# Fitting a helical minibinder to a Mycobacteriales DUF4365 protein

The site on this DUF4365 domain-containing protein posed a mixed chemical problem. Its helices and loops offered small nonpolar side chains, a few aromatic rings, scattered charges and exposed backbone, so a binder had to cover greasy surface while satisfying the polar groups beside it. All structures and binding effects described here were computed, and none was measured.

Target sequence: MAEAASLPLTDQIGRFGVFYVRSLLAQAGVAHSETSGGEDHLAVDVFVNFPSGACVVQVKAGTKARNKDGSITVPVNEDWKTKWAANALPVYLVYVHLEKAPPPDWIGHENLQTVVHAKALWAQVNHVSGTSVGLPRHNQLTADTFALWAEAFDDPVAWGRAAIA

Starting binder, 72 residues in three helices: SMDREIRQMVKGADAKGLRRAMEMLEGIMAVFRKQIAMNKAAGDDARTAMIEAKLKASERAHELFKEALEAL

Predicted complex (target, then binder):
Amino acid sequence: MAEAASLPLTDQIGRFGVFYVRSLLAQAGVAHSETSGGEDHLAVDVFVNFPSGACVVQVKAGTKARNKDGSITVPVNEDWKTKWAANALPVYLVYVHLEKAPPPDWIGHENLQTVVHAKALWAQVNHVSGTSVGLPRHNQLTADTFALWAEAFDDPVAWGRAAIA
Amino acid sequence: SMDREIRQMVKGADAKGLRRAMEMLEGIMAVFRKQIAMNKAAGDDARTAMIEAKLKASERAHELFKEALEAL
């Protein structure tokens, strides 16, 4: 009997997280590509194209507990901070929170619908001053988020408004 | 004007929201500084000037959010 699965769990989690983000980009109709395997010196997973410009995304995924205020704190190392700060494009860190730990439970196939048991939070990480990044509860990544990311090139007021809301 | 819009926006804002706005602007300012350096090196004066104007607007916005935070 041949086994279908071959990825270690950590790789499986990472792949699911990237595909979750890419599914949102597809839903939004936003052109993107994934970086090639073995190009880890870039510290990014997805390159995103807007008509107005471009950005890059680093994806993390896991079952990390939410803080009491609903945010997620992601520890970051100096190597990541250096690579992100050197990037000439906006860099977004996305954490895909898996609500259920076992892989068979990540997607529920129900009678009338399929449910993906994941939510994603984001933060811009071009300038990280500490050893961790806070991903606020209100920064949920959805298909609507990418319009805000595209506005970063043209309207600092729009950025401020989103942060305060 | 941008100044008027931001001053209206910060009415009723809490410290957490103002710090988030400042952090997001700091990230964008860093990107603009990198792009200015690249376009200067390429000799593209028109793009350099355009991005410098965006950087200045972002710096002004950042100042106004900082003022609002300090007033709390």

Each mutant carried replacements in the binder and was compared with the baseline, the best design up to that point.

## The target's Phe153–Ile164 stretch and its surroundings

Modeling suggested that, with A21Q, the binder retained its affinity. Ala21 in helix 2 had only grazed the target, whereas glutamine hydrogen-bonded to the backbone of target Gly160 and packed against Ile164. Binder Met9, Arg20 and Met24 each lost some packing, perhaps offsetting the gain, and the baseline stood.

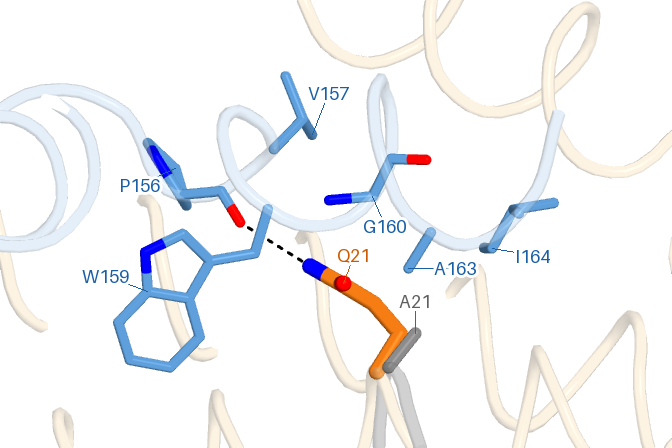
A21Q near target Gly160 and Ile164, with the old side chain gray, the new one orange and target residues blue. Throughout, dashed lines are the polar contacts of just the one model drawn; the text follows the consensus of the predictions, so the two can differ.

I6F+R20N+K34I+K54H likely made a poorer binder, and no reliable complex emerged. Among the contacts at stake were Arg20's hydrogen bond to the backbone of target Ala163 and Lys54's salt bridge with target Asp154. No single replacement could be blamed.

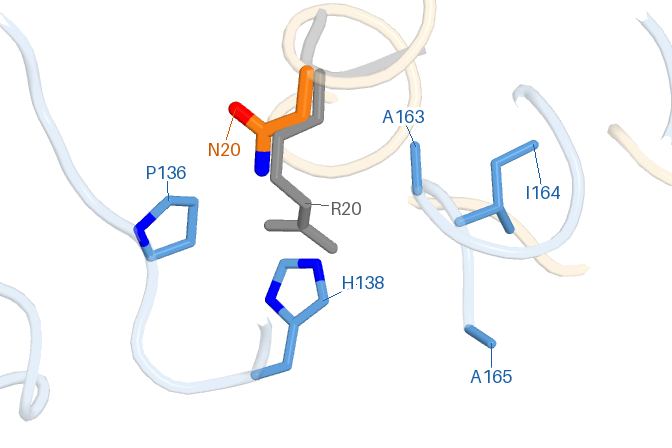
R20N overlaid on the earlier pose, near target Pro136 and Ala163.

F65R was predicted to underperform the baseline. Phe65 in helix 3 had covered target Gly160 and Ile164, and the mutant could not be placed with confidence. A charged side chain was probably ill suited to this nonpolar patch, especially beside target Arg161.

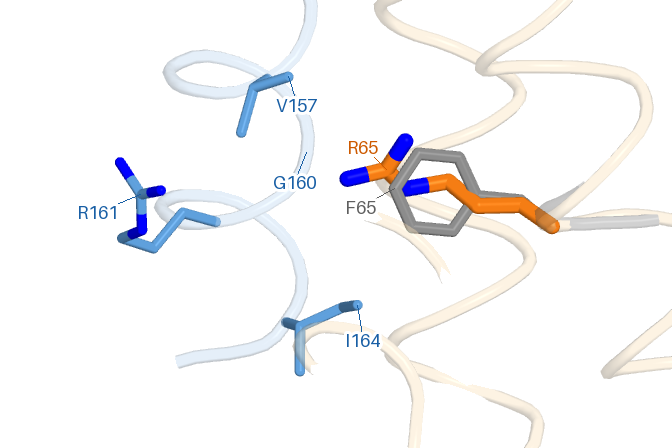
F65R overlaid on the earlier pose, near target Gly160, Arg161 and Ile164.

With M2F+G17M+M24L+K54Y, modeled affinity fell and the binding pose became uncertain. Met2 had rested on target Val157, and Met24 on target Trp159 and Ala163. Exchanging these flexible side chains, or adding bulk at Gly17, may have spoiled the fit.

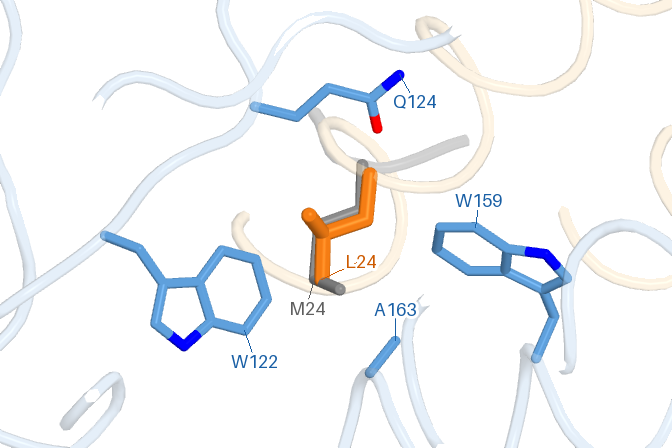
M24L beside target Trp159 and Ala163.

A13E was likely on par with the baseline and was not kept. Glutamate at this loop position packed against target Ile164 as alanine had, presumably leaving its charge in solvent.

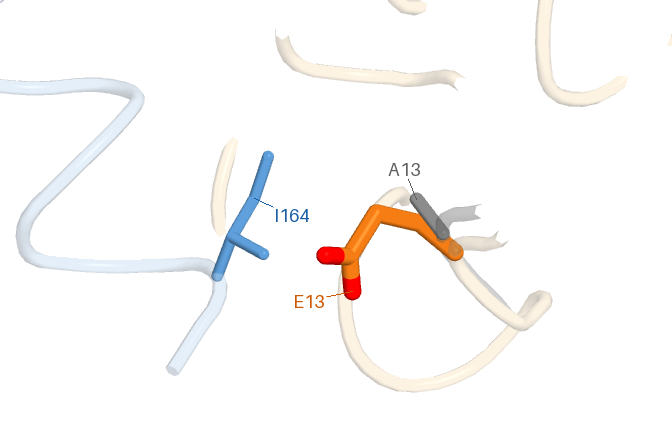
A13E beside target Ile164, with the old binder overlaid on the new pose.

L18Q+K34Q+K54N+A61P fell behind in the predictions, without a dependable pose. It removed the lysines that had touched target Ala86 and Ala88 (Lys34) and target Phe153 and Asp154 (Lys54). Proline, which lacks a backbone NH, may also have disrupted helix 3.

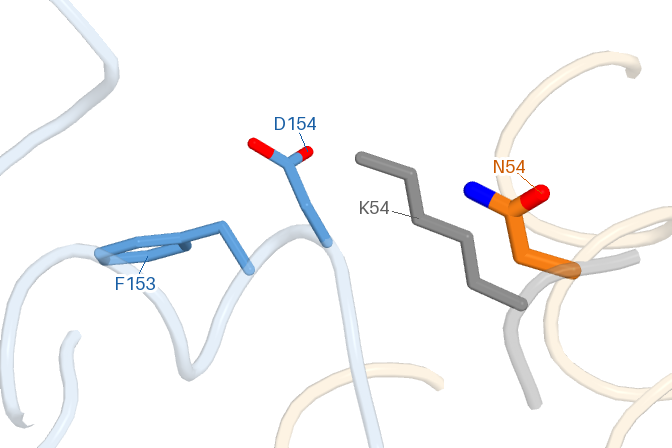
K54N overlaid on the earlier pose, near target Phe153 and Asp154.

Modeling indicated that E5L cost the binder affinity. Glu5 in helix 1 had formed a salt bridge with target Arg161, which leucine could not do. No convincing complex formed, suggesting that this charge pair helped to position the helix.

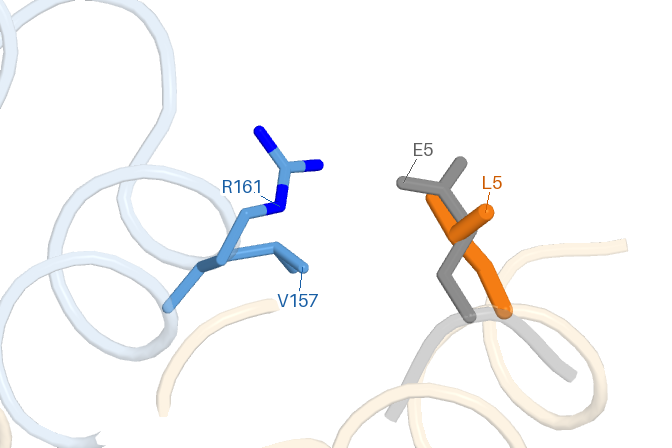
E5L near target Val157 and Arg161.

K54E probably bound about as well as the baseline, which stayed unchanged. Lys54 in helix 3 had paired with target Asp154 and hydrogen-bonded to the backbone of Phe153, while glutamate merely lay against Asp154. This salt bridge appeared dispensable, a reason not to pin the earlier combined losses on position 54.

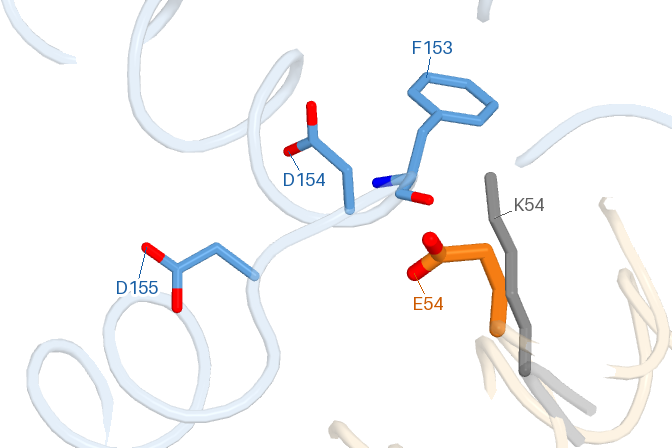
K54E beside target Phe153 and Asp154.

M9L+M24I+G27L+F32V was computed to trail the baseline, with its placement unresolved. Met9 had spanned target Gly160, Arg161 and Ile164, and Met24 had reached target Trp159. Shorter, branched side chains may have fitted less well, although the changes at Gly27 and Phe32, both barely in contact, could also have contributed.

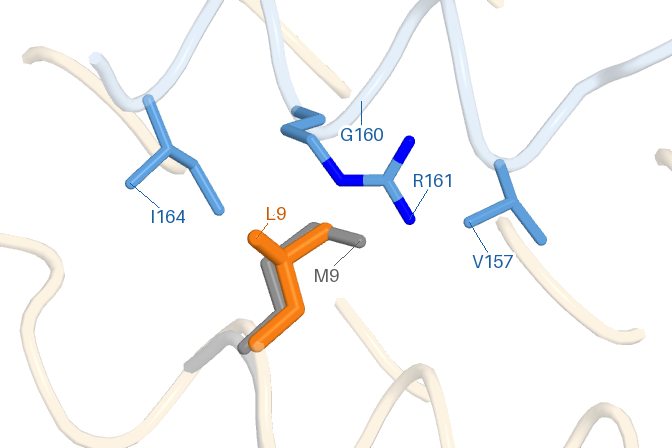
M9L overlaid on the earlier pose, near target Gly160, Arg161 and Ile164.

## The target's Pro156 loop and the edges of the site

The models suggested that S58Y raised affinity. Ser58 in helix 3 had scarcely reached target Pro156. Tyrosine packed against Pro156 and Phe153 and hydrogen-bonded to the target backbone at Ala152, Asp154 and Asp155. A ring tipped with a hydroxyl seemed to suit this mix of nonpolar surface and exposed backbone, even though binder Met38 and Lys54 gave up contacts. This mutant became the baseline.

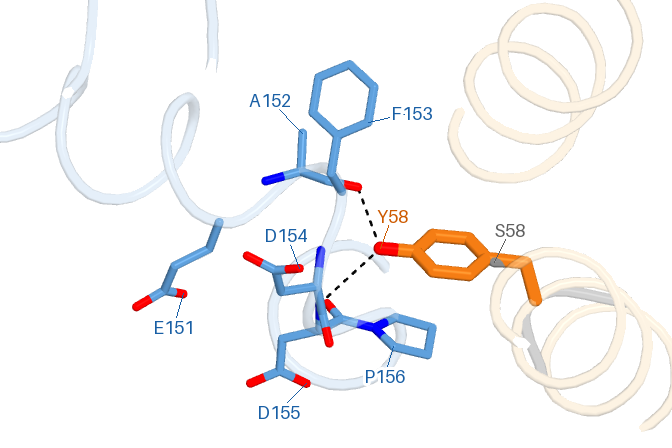
S58Y beside the target segment from Ala152 to Pro156.

E26F was likely no better or worse than the new baseline and was set aside. Both side chains at this helix 2 position leaned on target His127, so the ring found no additional partner.

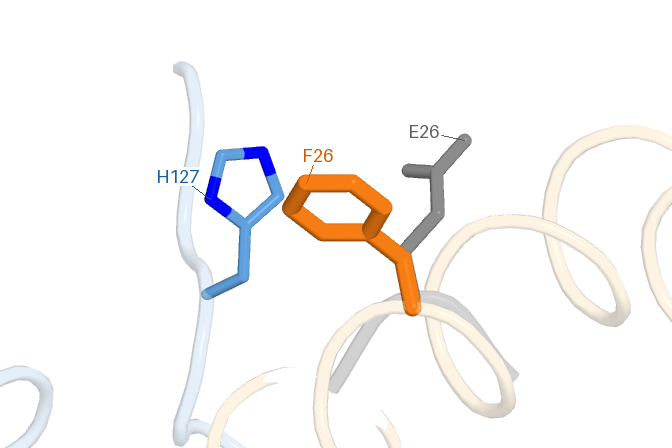
E26F beside target His127.

M9Y was predicted to match the baseline and was also left behind. Tyrosine in helix 1 kept the packing on target Val157 and Arg161 and added a hydrogen bond to Arg161, but no longer touched Ile164. The pose shifted, and helix 2 traded some contacts for others, apparently an even exchange.

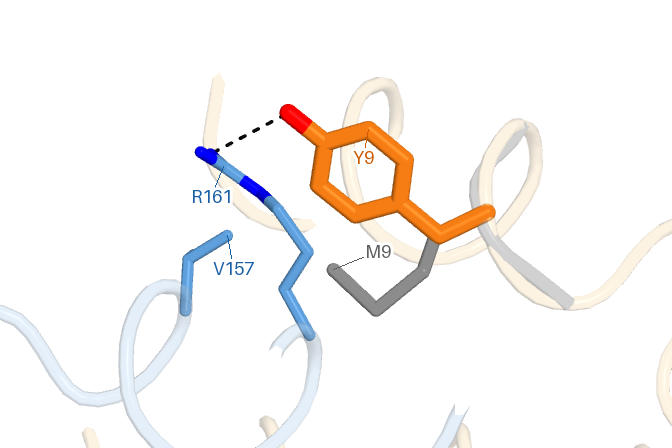
M9Y near target Val157 and Arg161, with the old binder overlaid on the new pose.

With A57L, modeled affinity rose sharply. Ala57 in helix 3 had only brushed target Pro156, whereas leucine packed against its ring, plausibly filling a nonpolar gap next to binder Tyr58. The binder also repositioned, bringing Ile28 onto target Phe153 and Val31 onto target Gly53, so the benefit may not have been purely local. A57L joined S58Y in the baseline.

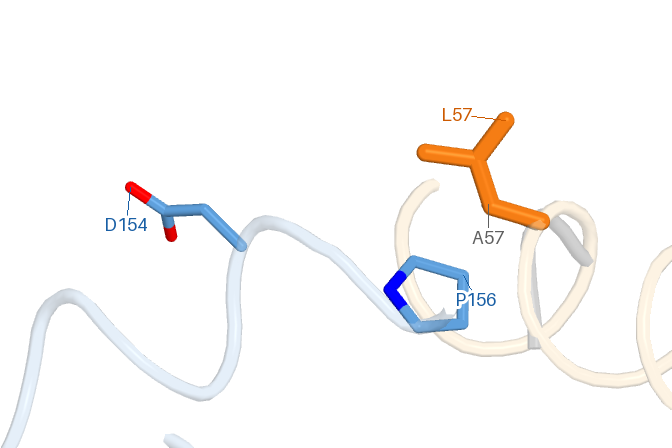
A57L near target Asp154 and Pro156, with the old binder overlaid on the new pose.

## The face of binder helix 2

M24A+V31T+Q35N+R47Q likely gave a far poorer binder. Met24 had packed against target Asn126 and Trp159, and Val31 against target Gly53, but their successors hardly touched the target. Asn35 kept Gln35's hydrogen bond to the backbone of target Phe50 while losing the one to Gly53. Position 47 still met target Pro51. Reduced reach and packing along helix 2 offered a plausible explanation.

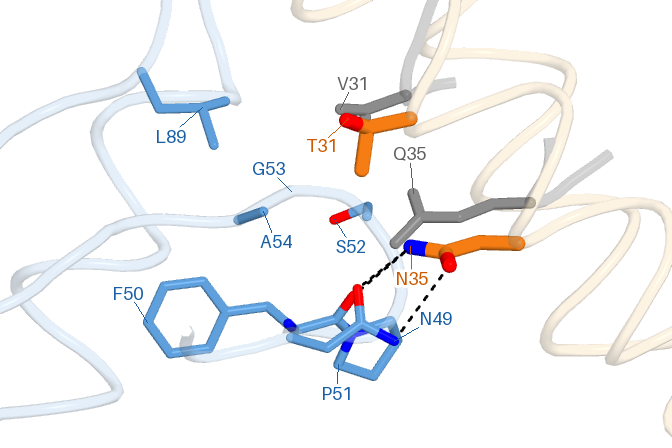
Q35N and V31T near target Phe50, Ser52, Gly53 and Leu89.

R20E+A21Q+I28W+A41K outperformed the baseline in the predictions, and all four replacements were carried forward. In a shifted pose, Glu20 exchanged arginine's contacts with target Ala163 for packing on Pro136 and a hydrogen bond to His138. Gln21 bonded to the backbone of target Gly160. Ile28 had touched target Phe153 and Trp159, whereas the broader Trp28 spanned Pro90, Gln124, Ala152 and Phe153. Position 41 made no lasting contact before or after. Credit could not be divided, and A21Q alone had been neutral in the starting design.

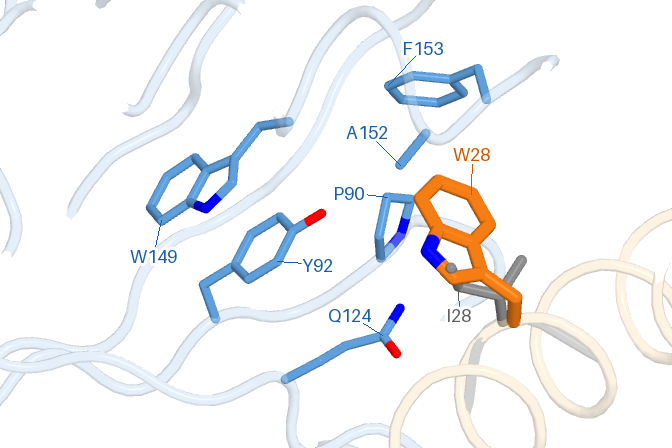
I28W among target Pro90, Gln124, Ala152 and Phe153, with the old binder overlaid on the new pose.

Modeling suggested that W28F lowered affinity, so tryptophan stayed. Phenylalanine touched the same target residues, leaving the loss without an obvious local explanation. The smaller ring may have filled the space less completely. Elsewhere, binder Gln35 and Tyr58 lost some contact, while Lys34 gained a hydrogen bond.

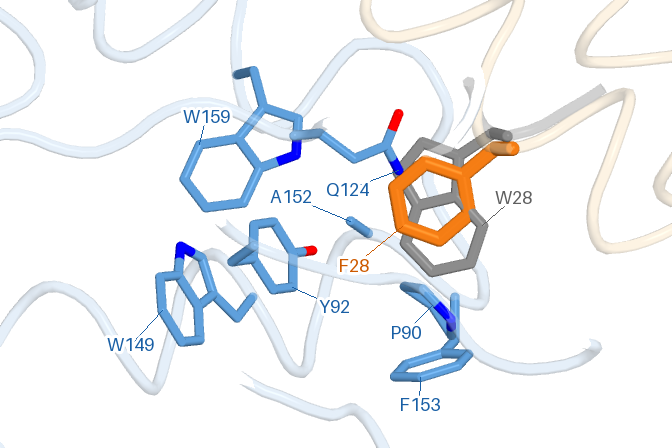
W28F among target Pro90, Gln124, Ala152 and Phe153.

## Contacts around target Pro156 and Arg161

M2F+E5Y+Q35T+A61G was likely much weaker than the baseline and had no trustworthy pose. Met2 and Ala61 had packed against target Pro156, and Gln35 had bonded to the backbone of target Ala88. Losing Glu5's pairing with target Arg161 echoed E5L, although it was not isolated here.

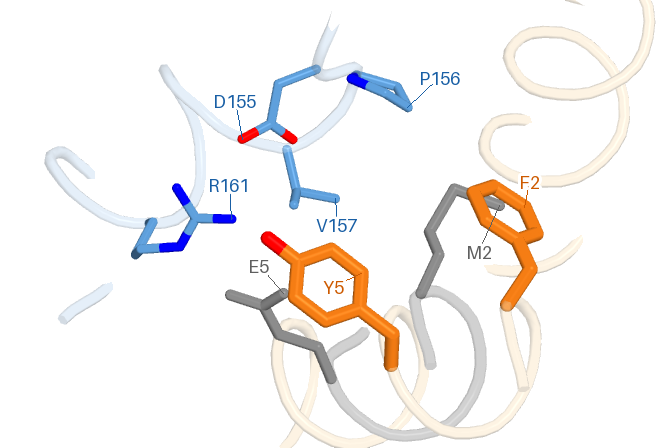
E5Y and M2F overlaid on the earlier pose, near target Pro156 and Arg161.

E20I+M38F+Y58P+A61S was predicted to fall far short of the baseline. Pro58 still touched target Pro156 but made none of tyrosine's hydrogen bonds, and may have distorted helix 3. Ile20 lost the bond to target His138, Phe38 left target Ala88, and Ser61 slipped off target Pro156. Any of these could have contributed.

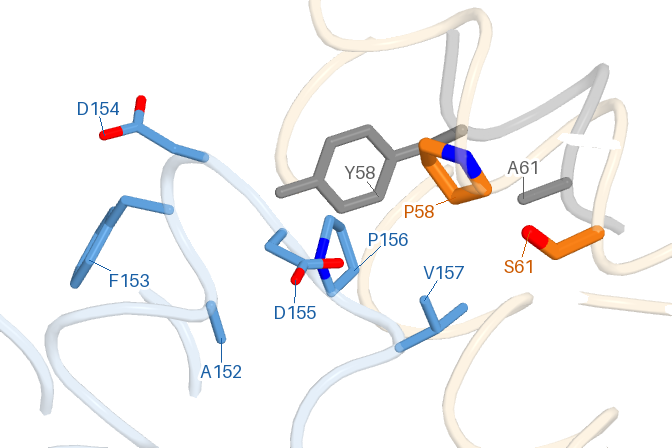
Y58P and A61S beside the target segment from Ala152 to Val157.

With M2Q+E5D+M24K+L25A, computed affinity dropped steeply and the pose was again uncertain. Met2 and Leu25 had covered target Pro156, and Met24 had lain against target Trp122, Gln124 and Trp159. Polar or smaller side chains probably suited these surfaces less well, and the shorter Asp5 may have struggled to reach target Arg161.

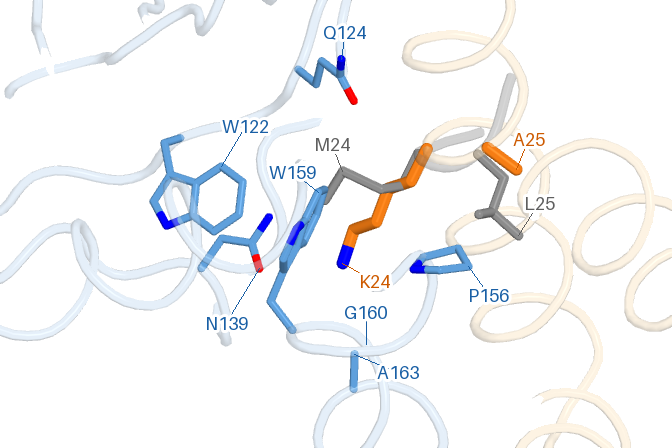
M24K and L25A near target Trp122, Pro156 and Trp159.

## What the predictions favored

The best design carried R20E+A21Q+I28W+A41K+A57L+S58Y. It had a confidently modeled interface and was predicted to bind far better than the starting design.

Final binder: SMDREIRQMVKGADAKGLREQMEMLEGWMAVFRKQIAMNKKAGDDARTAMIEAKLKLYERAHELFKEALEAL

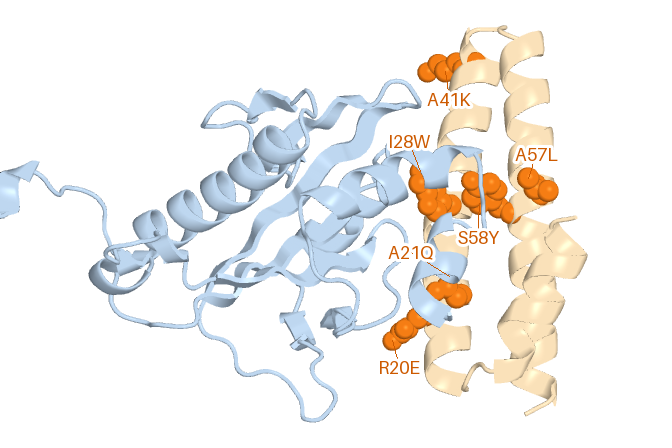
The final complex, with the target pale blue, the binder pale orange and side chains that differ from the start as orange spheres.

The predictions favored surrounding target Pro156 with nonpolar side chains. Single replacements supported leucine at binder position 57 and tyrosine at 58, which also bonded to the neighboring target backbone. They further favored tryptophan over phenylalanine at 28, glutamate at 5 opposite target Arg161, and phenylalanine over arginine at 65. Binder Met24, Val31 and Gln35, and the hydrogen bonds from Glu20 and Gln21, had less direct support, coming from combined replacements.

Binder positions 9, 13, 26 and 54 each tolerated a different side chain with no predicted benefit, so a contact gained or lost did not by itself decide the outcome. The models argued against putting charge on the nonpolar patches, removing the partner of target Arg161, shrinking the contact residues of helix 2 and, more tentatively, placing proline within helix 3.